User: A tryptophan sits on a strand of my target, a CENP-V/GFA domain-containing protein from Gammaproteobacteria. How does my nanobody meet it? Numbering runs sequentially along each chain, without an antibody scheme.

Target: MYASCLCGQVKLVIKTAFISSSICHCQQCQKSHGAASAAYGVALKSEVEWLSGKKRVRKFASSERVRRGFCKDCGTNIYFYHKDHPNHLDIPLAILDTKPNLTPQCHIFVDSKVGWDPILDDLPQHAQSC

Starting nanobody: ELQLVESGGGLVQAGGSLTVSCAASGRTEDIYYMAWSRQAPGKERELVAGINTYGRTRYADTVKGRFTISRDNAKNTLYLQMNSLKPEDTAMYYCAADGLLPSSNAEDYDYWGQGTQVTVSG

Structure prediction before any mutation:
């Protein structure tokens, strides 16, 4: 699977299938993406590489254990990294240039869900992670 | 604050062997991927070999079977064993590191050493 930012400067490849996928409704995802929720695929970090534009990526600590990377030129969110899962890298599904090989299997952190965008699917809903 | 220092370069005859090393100091907990790149005079920098924190390795086709990359995480030291050296292996060898992922672009790494010269004669 290939992914890129809006301006095309940042490109990465995910060499294997996502091991899990979810739609996150937490406030950090809402604020980071400017959206009601964010869909992620969890990749094995060993199967992901930068193709170009890595130096255009800025990271920040959204909490003590979480790092989020984005393109400094266009603002696209590139990754989510949790230090408690050092072998995982979470990729927003919306930045994929190829069809995702695994789609969301659940909604997480639903207690923070916005009131104006109802969940209309039959996927499981969790107060925390799946 | 992560610093990379290469050593072990020198002059060697064709068919010979040499090991170069790279000592990491400072914020070594920020290292995920380490690589060797090289640049000969008048040529573009190219990736030679890379290794992640779990020991998974990659090699350029031009060095495969002749070079071995290894890493001692306890000593924060990267090694490149170069065997069956050829004059075309003559280059400045650079140690590079990334805190998150490998890069297939030879110049797109977070941290760099100053390089060590390897010269292959004959």
């Amino acid at each position: 699977m290939y992914a890129s930012c809006l301006c095309g400067q940042v490109k990465l490849v995910i060499k294997t299938a996502f091991i899990s996928s979810s739609i996150c409704h937490c406030q950090q995802c809402q604020k980071s993406h400017g959206a009601a929720s964010a869909a992620y695929g969890v990749a094995l970090k060993s199967e992901v590489e930068w193709l170009s534009g890595k130096k255009r990526v800025r990271k920040f600590a959204s909490s003590e254990r979480v790092r989020r990377g984005f393109c400094k030129d266009c603002g696209t969110n590139i990754y989510f990294y949790h230090k408690d899962h050092p072998n995982h890298l979470d990729i927003p599904l919306a930045i994929l240039d190829t069809k995702p090989n695994l789609t969301p299997q659940c909604h997480i952190f639903v207690d923070s869900k916005v009131g104006w965008d109802p969940i209309l699917d039959d996927l499981p809903q969790h107060a925390q992670s799946c | 604050e992560l610093q990379l220092v290469e050593s072990g370069g020198g002059l060697v005859q064709a068919g010979g062997s040499l090991t170069v090393s790279c000592a990491a100091s400072g914020r070594t907990e920020d290292i995920y991927y380490m690589a060797w790149s090289r640049q000969a005079p008048g040529k573009e920098r190219e990736l030679v070999a890379g290794i992640n924190t779990y020991g998974r390795t990659r090699y350029a086709d031009t060095v495969k079977g002749r070079f071995t990359i290894s890493r001692d995480n306890a000593k924060n030291t990267l090694y490149l064993q170069m065997n069956s050296l050829k004059p075309e292996d003559t280059a400045m060898y650079y140690c590079a590191a990334d805190g998150l992922l490998p890069s297939s672009n030879a110049e797109d790494y977070d941290y760099w050493g100053q390089g060590t010269q390897v010269t292959v004669s004959g």

Model: Every structure and binding outcome here is computed, not measured. That tryptophan, Trp50, makes backbone hydrogen bonds with Pro102 and Ser104 in the binder's CDR3 loop, while binder Leu101 and Ser103 rest against it. Nearby, CDR3 aspartates pair with target Lys54, and CDR2 arginines with target Glu47 and Glu49.

User: What would you expect Ser103→Leu to do to binding strength?

Model: Probably weaken it greatly. The serine lies against target Trp50, and with leucine there is no reliable pose. The loop as it stands may lack room for a larger side chain.

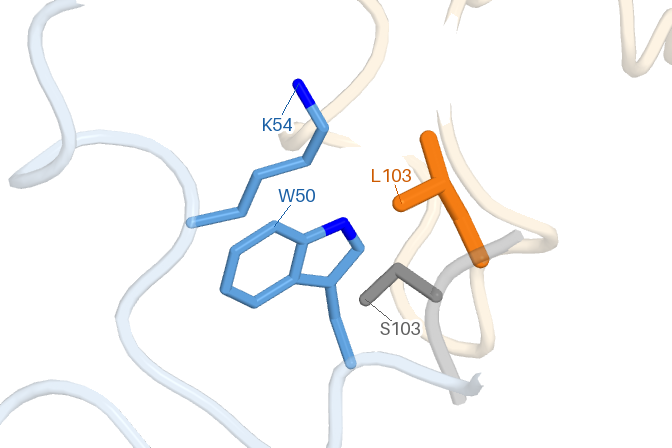
Ser103→Leu, with the old side chain gray, the new one orange, and target Trp50 and Lys54 blue. Throughout, dashed lines are the polar contacts of just the one model drawn; the text goes by what most predictions agree on, which may be fewer bonds.

User: Is Gly99→Glu a downgrade from the starting design?

Model: No, a predicted upgrade. This CDR3 glycine only grazes target Lys45, whereas glutamate forms a salt bridge with target Lys59. Binder Leu100 also gains a backbone hydrogen bond to Lys45. The added charge pairing plausibly explains the gain, and Glu99 carries forward.

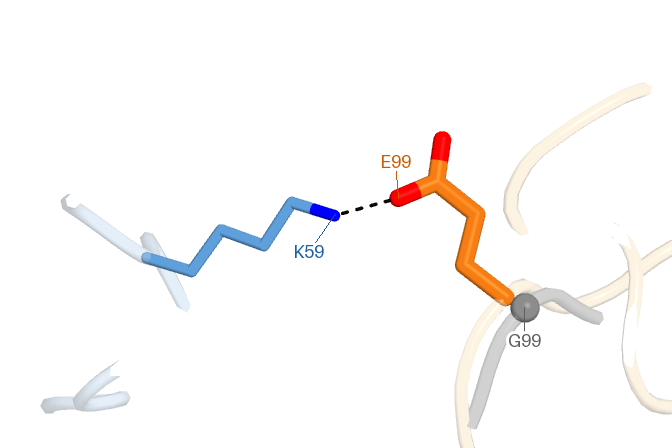
Gly99→Glu beside target Lys59.

User: What do Ser103→Leu and Ser104→Tyr together do to affinity?

Model: They sharply reduce predicted affinity. Both serines engage target Trp50, one by packing and the other by hydrogen bonding. The variant cannot be placed with confidence, and this step does not isolate the tyrosine's effect.

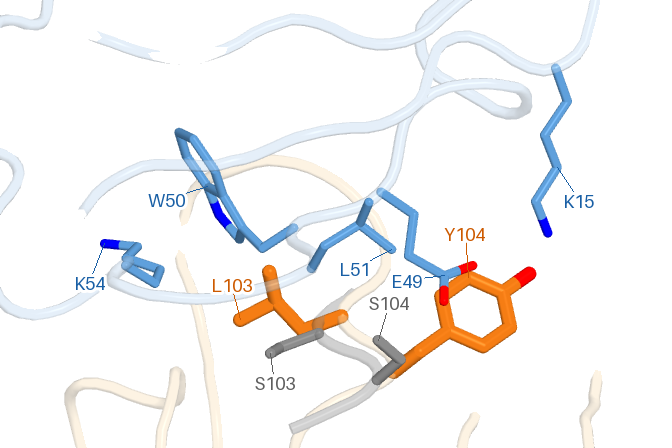
Ser103→Leu and Ser104→Tyr laid onto the earlier pose, near target Glu49, Trp50 and Leu51.

User: Do Arg56→Gly and Leu100→Ile weaken or strengthen the association?

Model: They weaken the modelled association considerably. Glycine removes CDR2's salt bridge to target Glu47. Isoleucine keeps leucine's contacts with target Tyr79, Tyr81 and Leu89 and its backbone bond to Lys45, but stops packing against that lysine. A new bridge from binder Asp30 to target Lys83 does not compensate. Either mutation could be responsible.

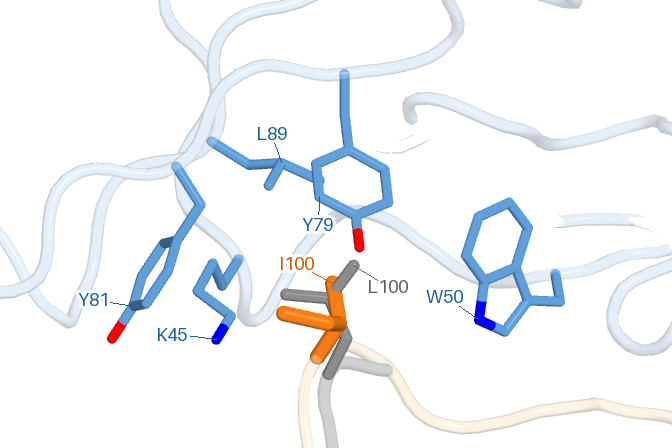
Leu100→Ile among target Lys45, Tyr79, Tyr81 and Leu89.

User: How would you expect Leu100→Trp with Asp108→Leu to affect binding?

Model: It probably becomes much weaker, and no dependable pose emerges. Tryptophan may be too bulky for Leu100's hydrophobic patch. Binder Asp108 hydrogen-bonds to the backbone of target Gly53 and Lys54, which a leucine side chain cannot do.

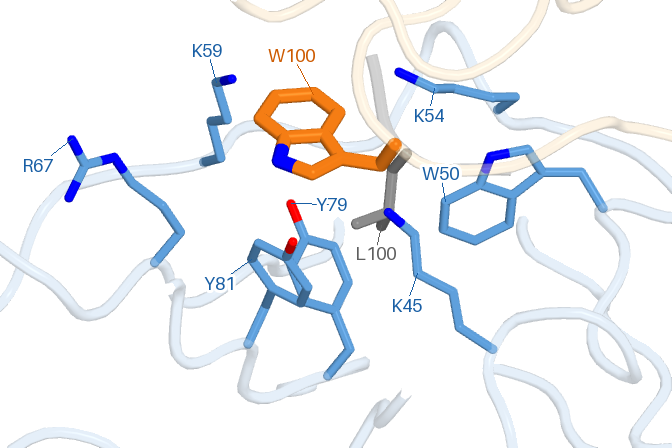
Leu100→Trp laid onto the earlier pose, near target Lys45, Tyr79 and Tyr81.

User: Should Leu101→Met count as a downgrade from the best design so far?

Model: Yes, a large predicted downgrade. Leucine nestles against target Val48, Trp50 and Leu89. Methionine is also hydrophobic, but the variant's placement is uncertain, so contacts do not explain the loss.

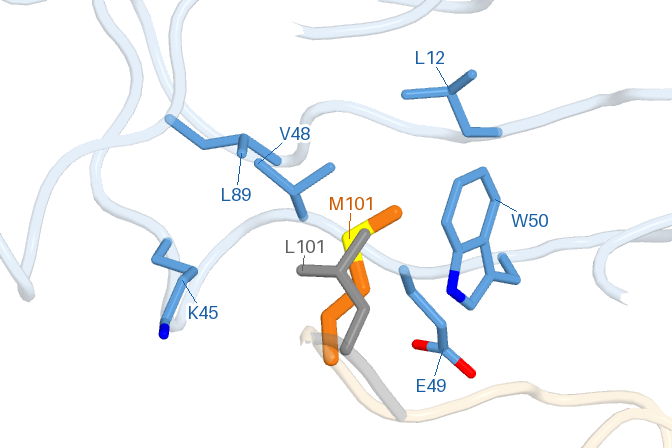
Leu101→Met near target Val48, Trp50 and Leu89.

User: What does Leu101→Glu do to affinity?

Model: It reduces computed affinity. The pose shifts, and glutamate trades leucine's hydrophobic contacts for packing against target Ser46 and a backbone hydrogen bond to Lys54. Binder Arg56 and Arg58 lose their salt bridges, although binder Glu29 gains one with target Lys83. A charge probably suits leucine's nonpolar surroundings poorly.

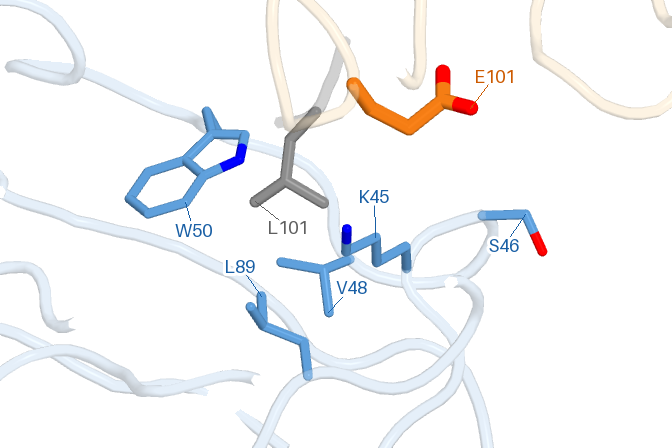
Leu101→Glu near target Ser46, Val48, Trp50 and Leu89.

User: Does Leu101→Ile with Asn105→Leu loosen or tighten the association?

Model: It is predicted to loosen it greatly, leaving no trustworthy pose. Isoleucine branches closer to the backbone than leucine and may fit poorly against target Trp50. Binder Asn105 only brushes target Leu51, but its replacement could matter too.

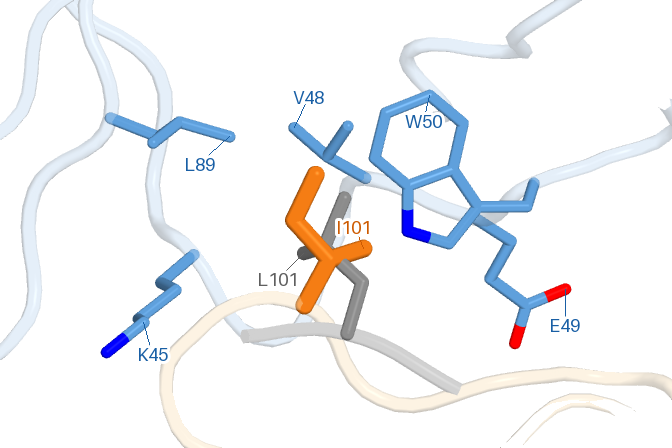
Leu101→Ile beside target Val48, Trp50 and Leu89.

User: What, if anything, should Leu100→Ala do to binding?

Model: Probably weaken it severely. Leucine reaches target Lys45, Tyr79, Tyr81 and Leu89, while the alanine variant finds no convincing placement. A methyl group seems too small to cover that patch.

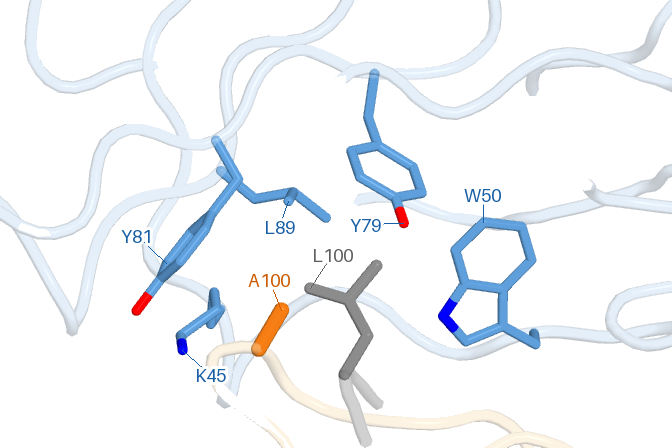
Leu100→Ala facing target Tyr79, Tyr81 and Leu89.

User: Is Asp98→Tyr a downgrade?

Model: Yes, a steep one in the predictions. Aspartate forms a salt bridge with target Lys54, and the tyrosine variant has no reliable pose. Lost charge, added bulk or both could account for it.

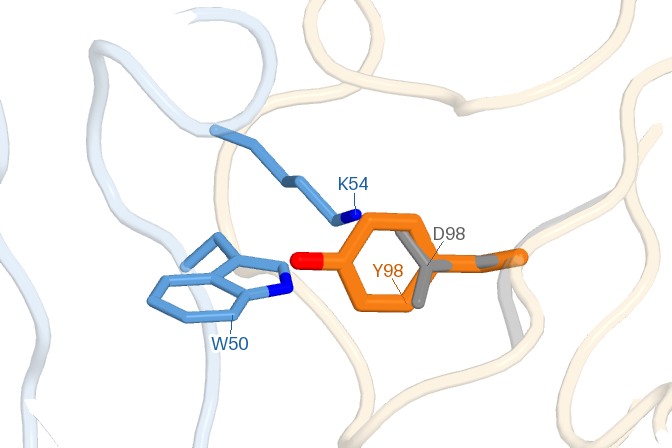
Asp98→Tyr laid onto the earlier pose, beside target Trp50 and Lys54.

User: What happens to affinity with Tyr32→Phe and Ser103→Pro?

Model: Predicted affinity falls a long way. Tyr32, in CDR1, leans on target Lys45, and binder Ser103 on target Trp50, but where their replacements sit is unclear. Proline might distort CDR3, though the two effects cannot be separated here.

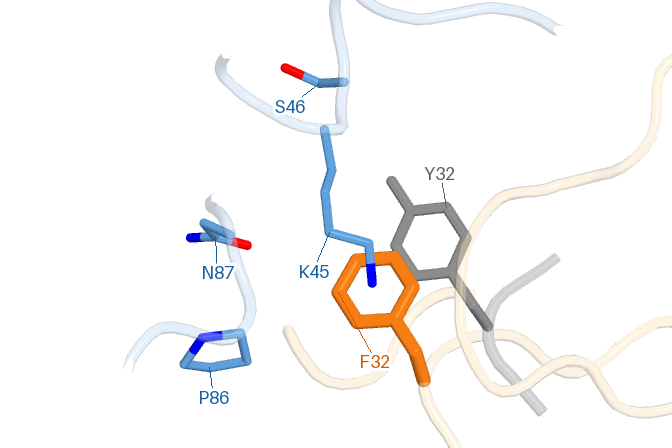
Tyr32→Phe near target Lys45, Ser46 and Asn87.

User: Do Leu100→Ile and Ser103→Phe weaken or strengthen the association?

Model: They greatly weaken the computed association, with no credible pose. Isoleucine changes the shape offered to target Tyr79 and Leu89, and phenylalanine may crowd the spot where serine meets target Trp50. The best design so far still carries only Gly99→Glu.

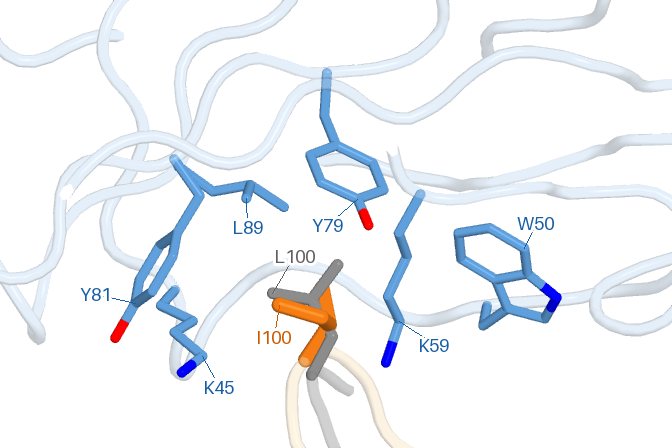
Leu100→Ile near target Trp50, Tyr79, Tyr81 and Leu89.

User: What would you expect from Leu101→Gly with Ser103→Leu?

Model: Probably much stronger binding. Glycine gives up leucine's packing and only skims target Lys45, Val48 and Trp50. Binder Leu103 keeps serine's contact with Trp50 and also reaches target Lys54. Binder Tyr32 gains a hydrogen bond to the backbone of target Ser46. Binder Glu99 now packs against target Lys59 and takes over the backbone bond to Lys45 from binder Leu100, which loses contact with target Lys45 and Tyr81.

Ser103→Leu alone fares badly in the starting design, so glycine may supply the room or flexibility that leucine needs. No step tests the glycine alone, and both carry forward as a pair.

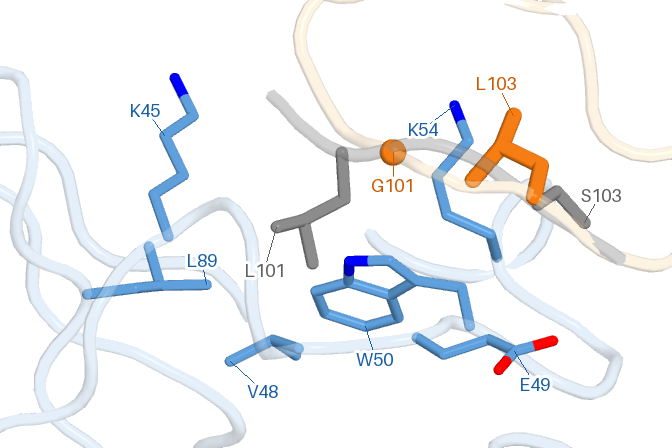
Leu101→Gly and Ser103→Leu around target Val48, Trp50 and Lys54.

User: Is adding Tyr32→Phe and Ser104→Tyr a downgrade from that design?

Model: No, a predicted upgrade, and both are kept. Phe32 loses the hydrogen bond to target Ser46 but lies against it and Lys45. Tyr104 retains serine's hydrogen bonds to target Glu49 and the Trp50 backbone, plus its contact with Leu51, and adds packing against Glu49 and Trp50.

The ring's broader coverage of the strand may help, though neither mutation is isolated. Each also appears in an earlier losing variant, which suggests that the surrounding residues matter.

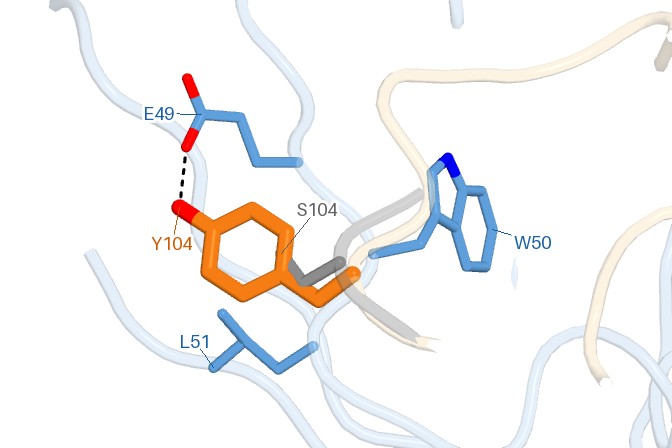
Ser104→Tyr alongside target Glu49, Trp50 and Leu51.

User: What do Tyr54→Val and Leu100→Tyr do to affinity?

Model: They lower expected affinity. Valine loses CDR2's hydrogen bond to target Asn87. Tyr100 stays against target Trp50 and Tyr79, hydrogen-bonds to the latter and reaches Lys45, but gives up leucine's contacts with Lys54 and Leu89. Binder Glu99 also stops packing against target Lys59. The losses apparently outweigh the gains, and neither mutation is kept.

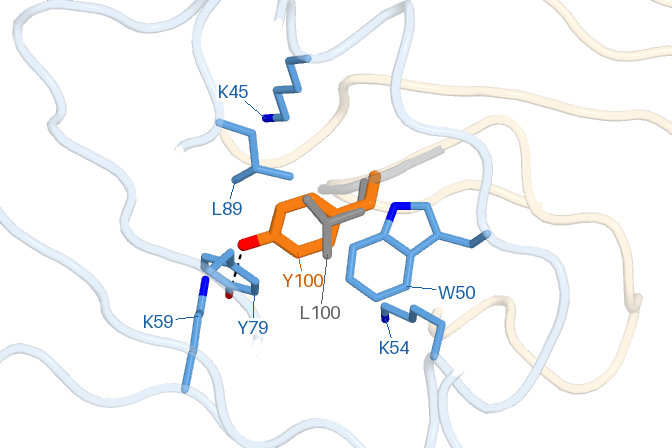
Leu100→Tyr among target Lys45, Trp50, Tyr79 and Leu89.

User: Which design is best overall?

Model: The one carrying Tyr32→Phe, Gly99→Glu, Leu101→Gly, Ser103→Leu and Ser104→Tyr. It is predicted to bind far better than the start, with a confidently modelled interface.

Final nanobody: ELQLVESGGGLVQAGGSLTVSCAASGRTEDIFYMAWSRQAPGKERELVAGINTYGRTRYADTVKGRFTISRDNAKNTLYLQMNSLKPEDTAMYYCAADELGPLYNAEDYDYWGQGTQVTVSG

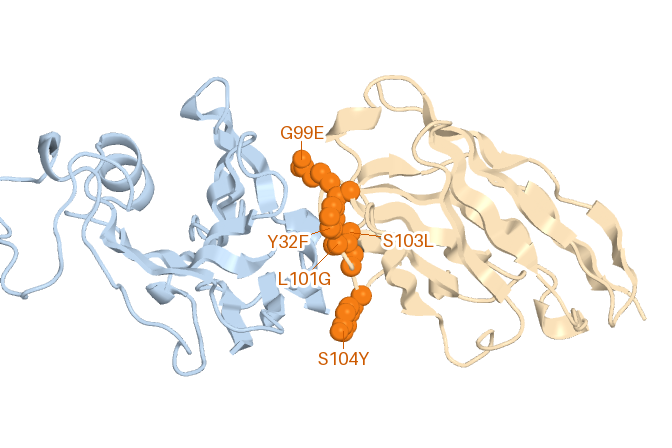
The final complex, with the target pale blue, the binder pale orange and side chains that differ from the start as orange spheres.

User: What does this target want from a binder?

Model: The predictions favor a CDR3 that pairs with target Trp50 through the backbone at binder positions 102 and 104 and surrounds it with nonpolar surface. That means leucine at 100, reaching target Tyr79 and Leu89, and glycine at 101 together with leucine at 103. On that loop, they also favor tyrosine at 104 combined with phenylalanine at 32.

Around this core, they favor complementary charges: binder Asp98 and Asp110 for target Lys54, Glu99 for target Lys59, Glu107 for target Lys55, and Arg56 and Arg58 for target Glu47 and Glu49. Binder Tyr54 and Asp108 add hydrogen bonds.

They disfavor tyrosine at 98, alanine at 100, methionine or glutamate at 101, and a larger residue at 103 while Leu101 remains. Nearby loop positions are best judged together, since a mutation that loses alone can belong to a winning pair.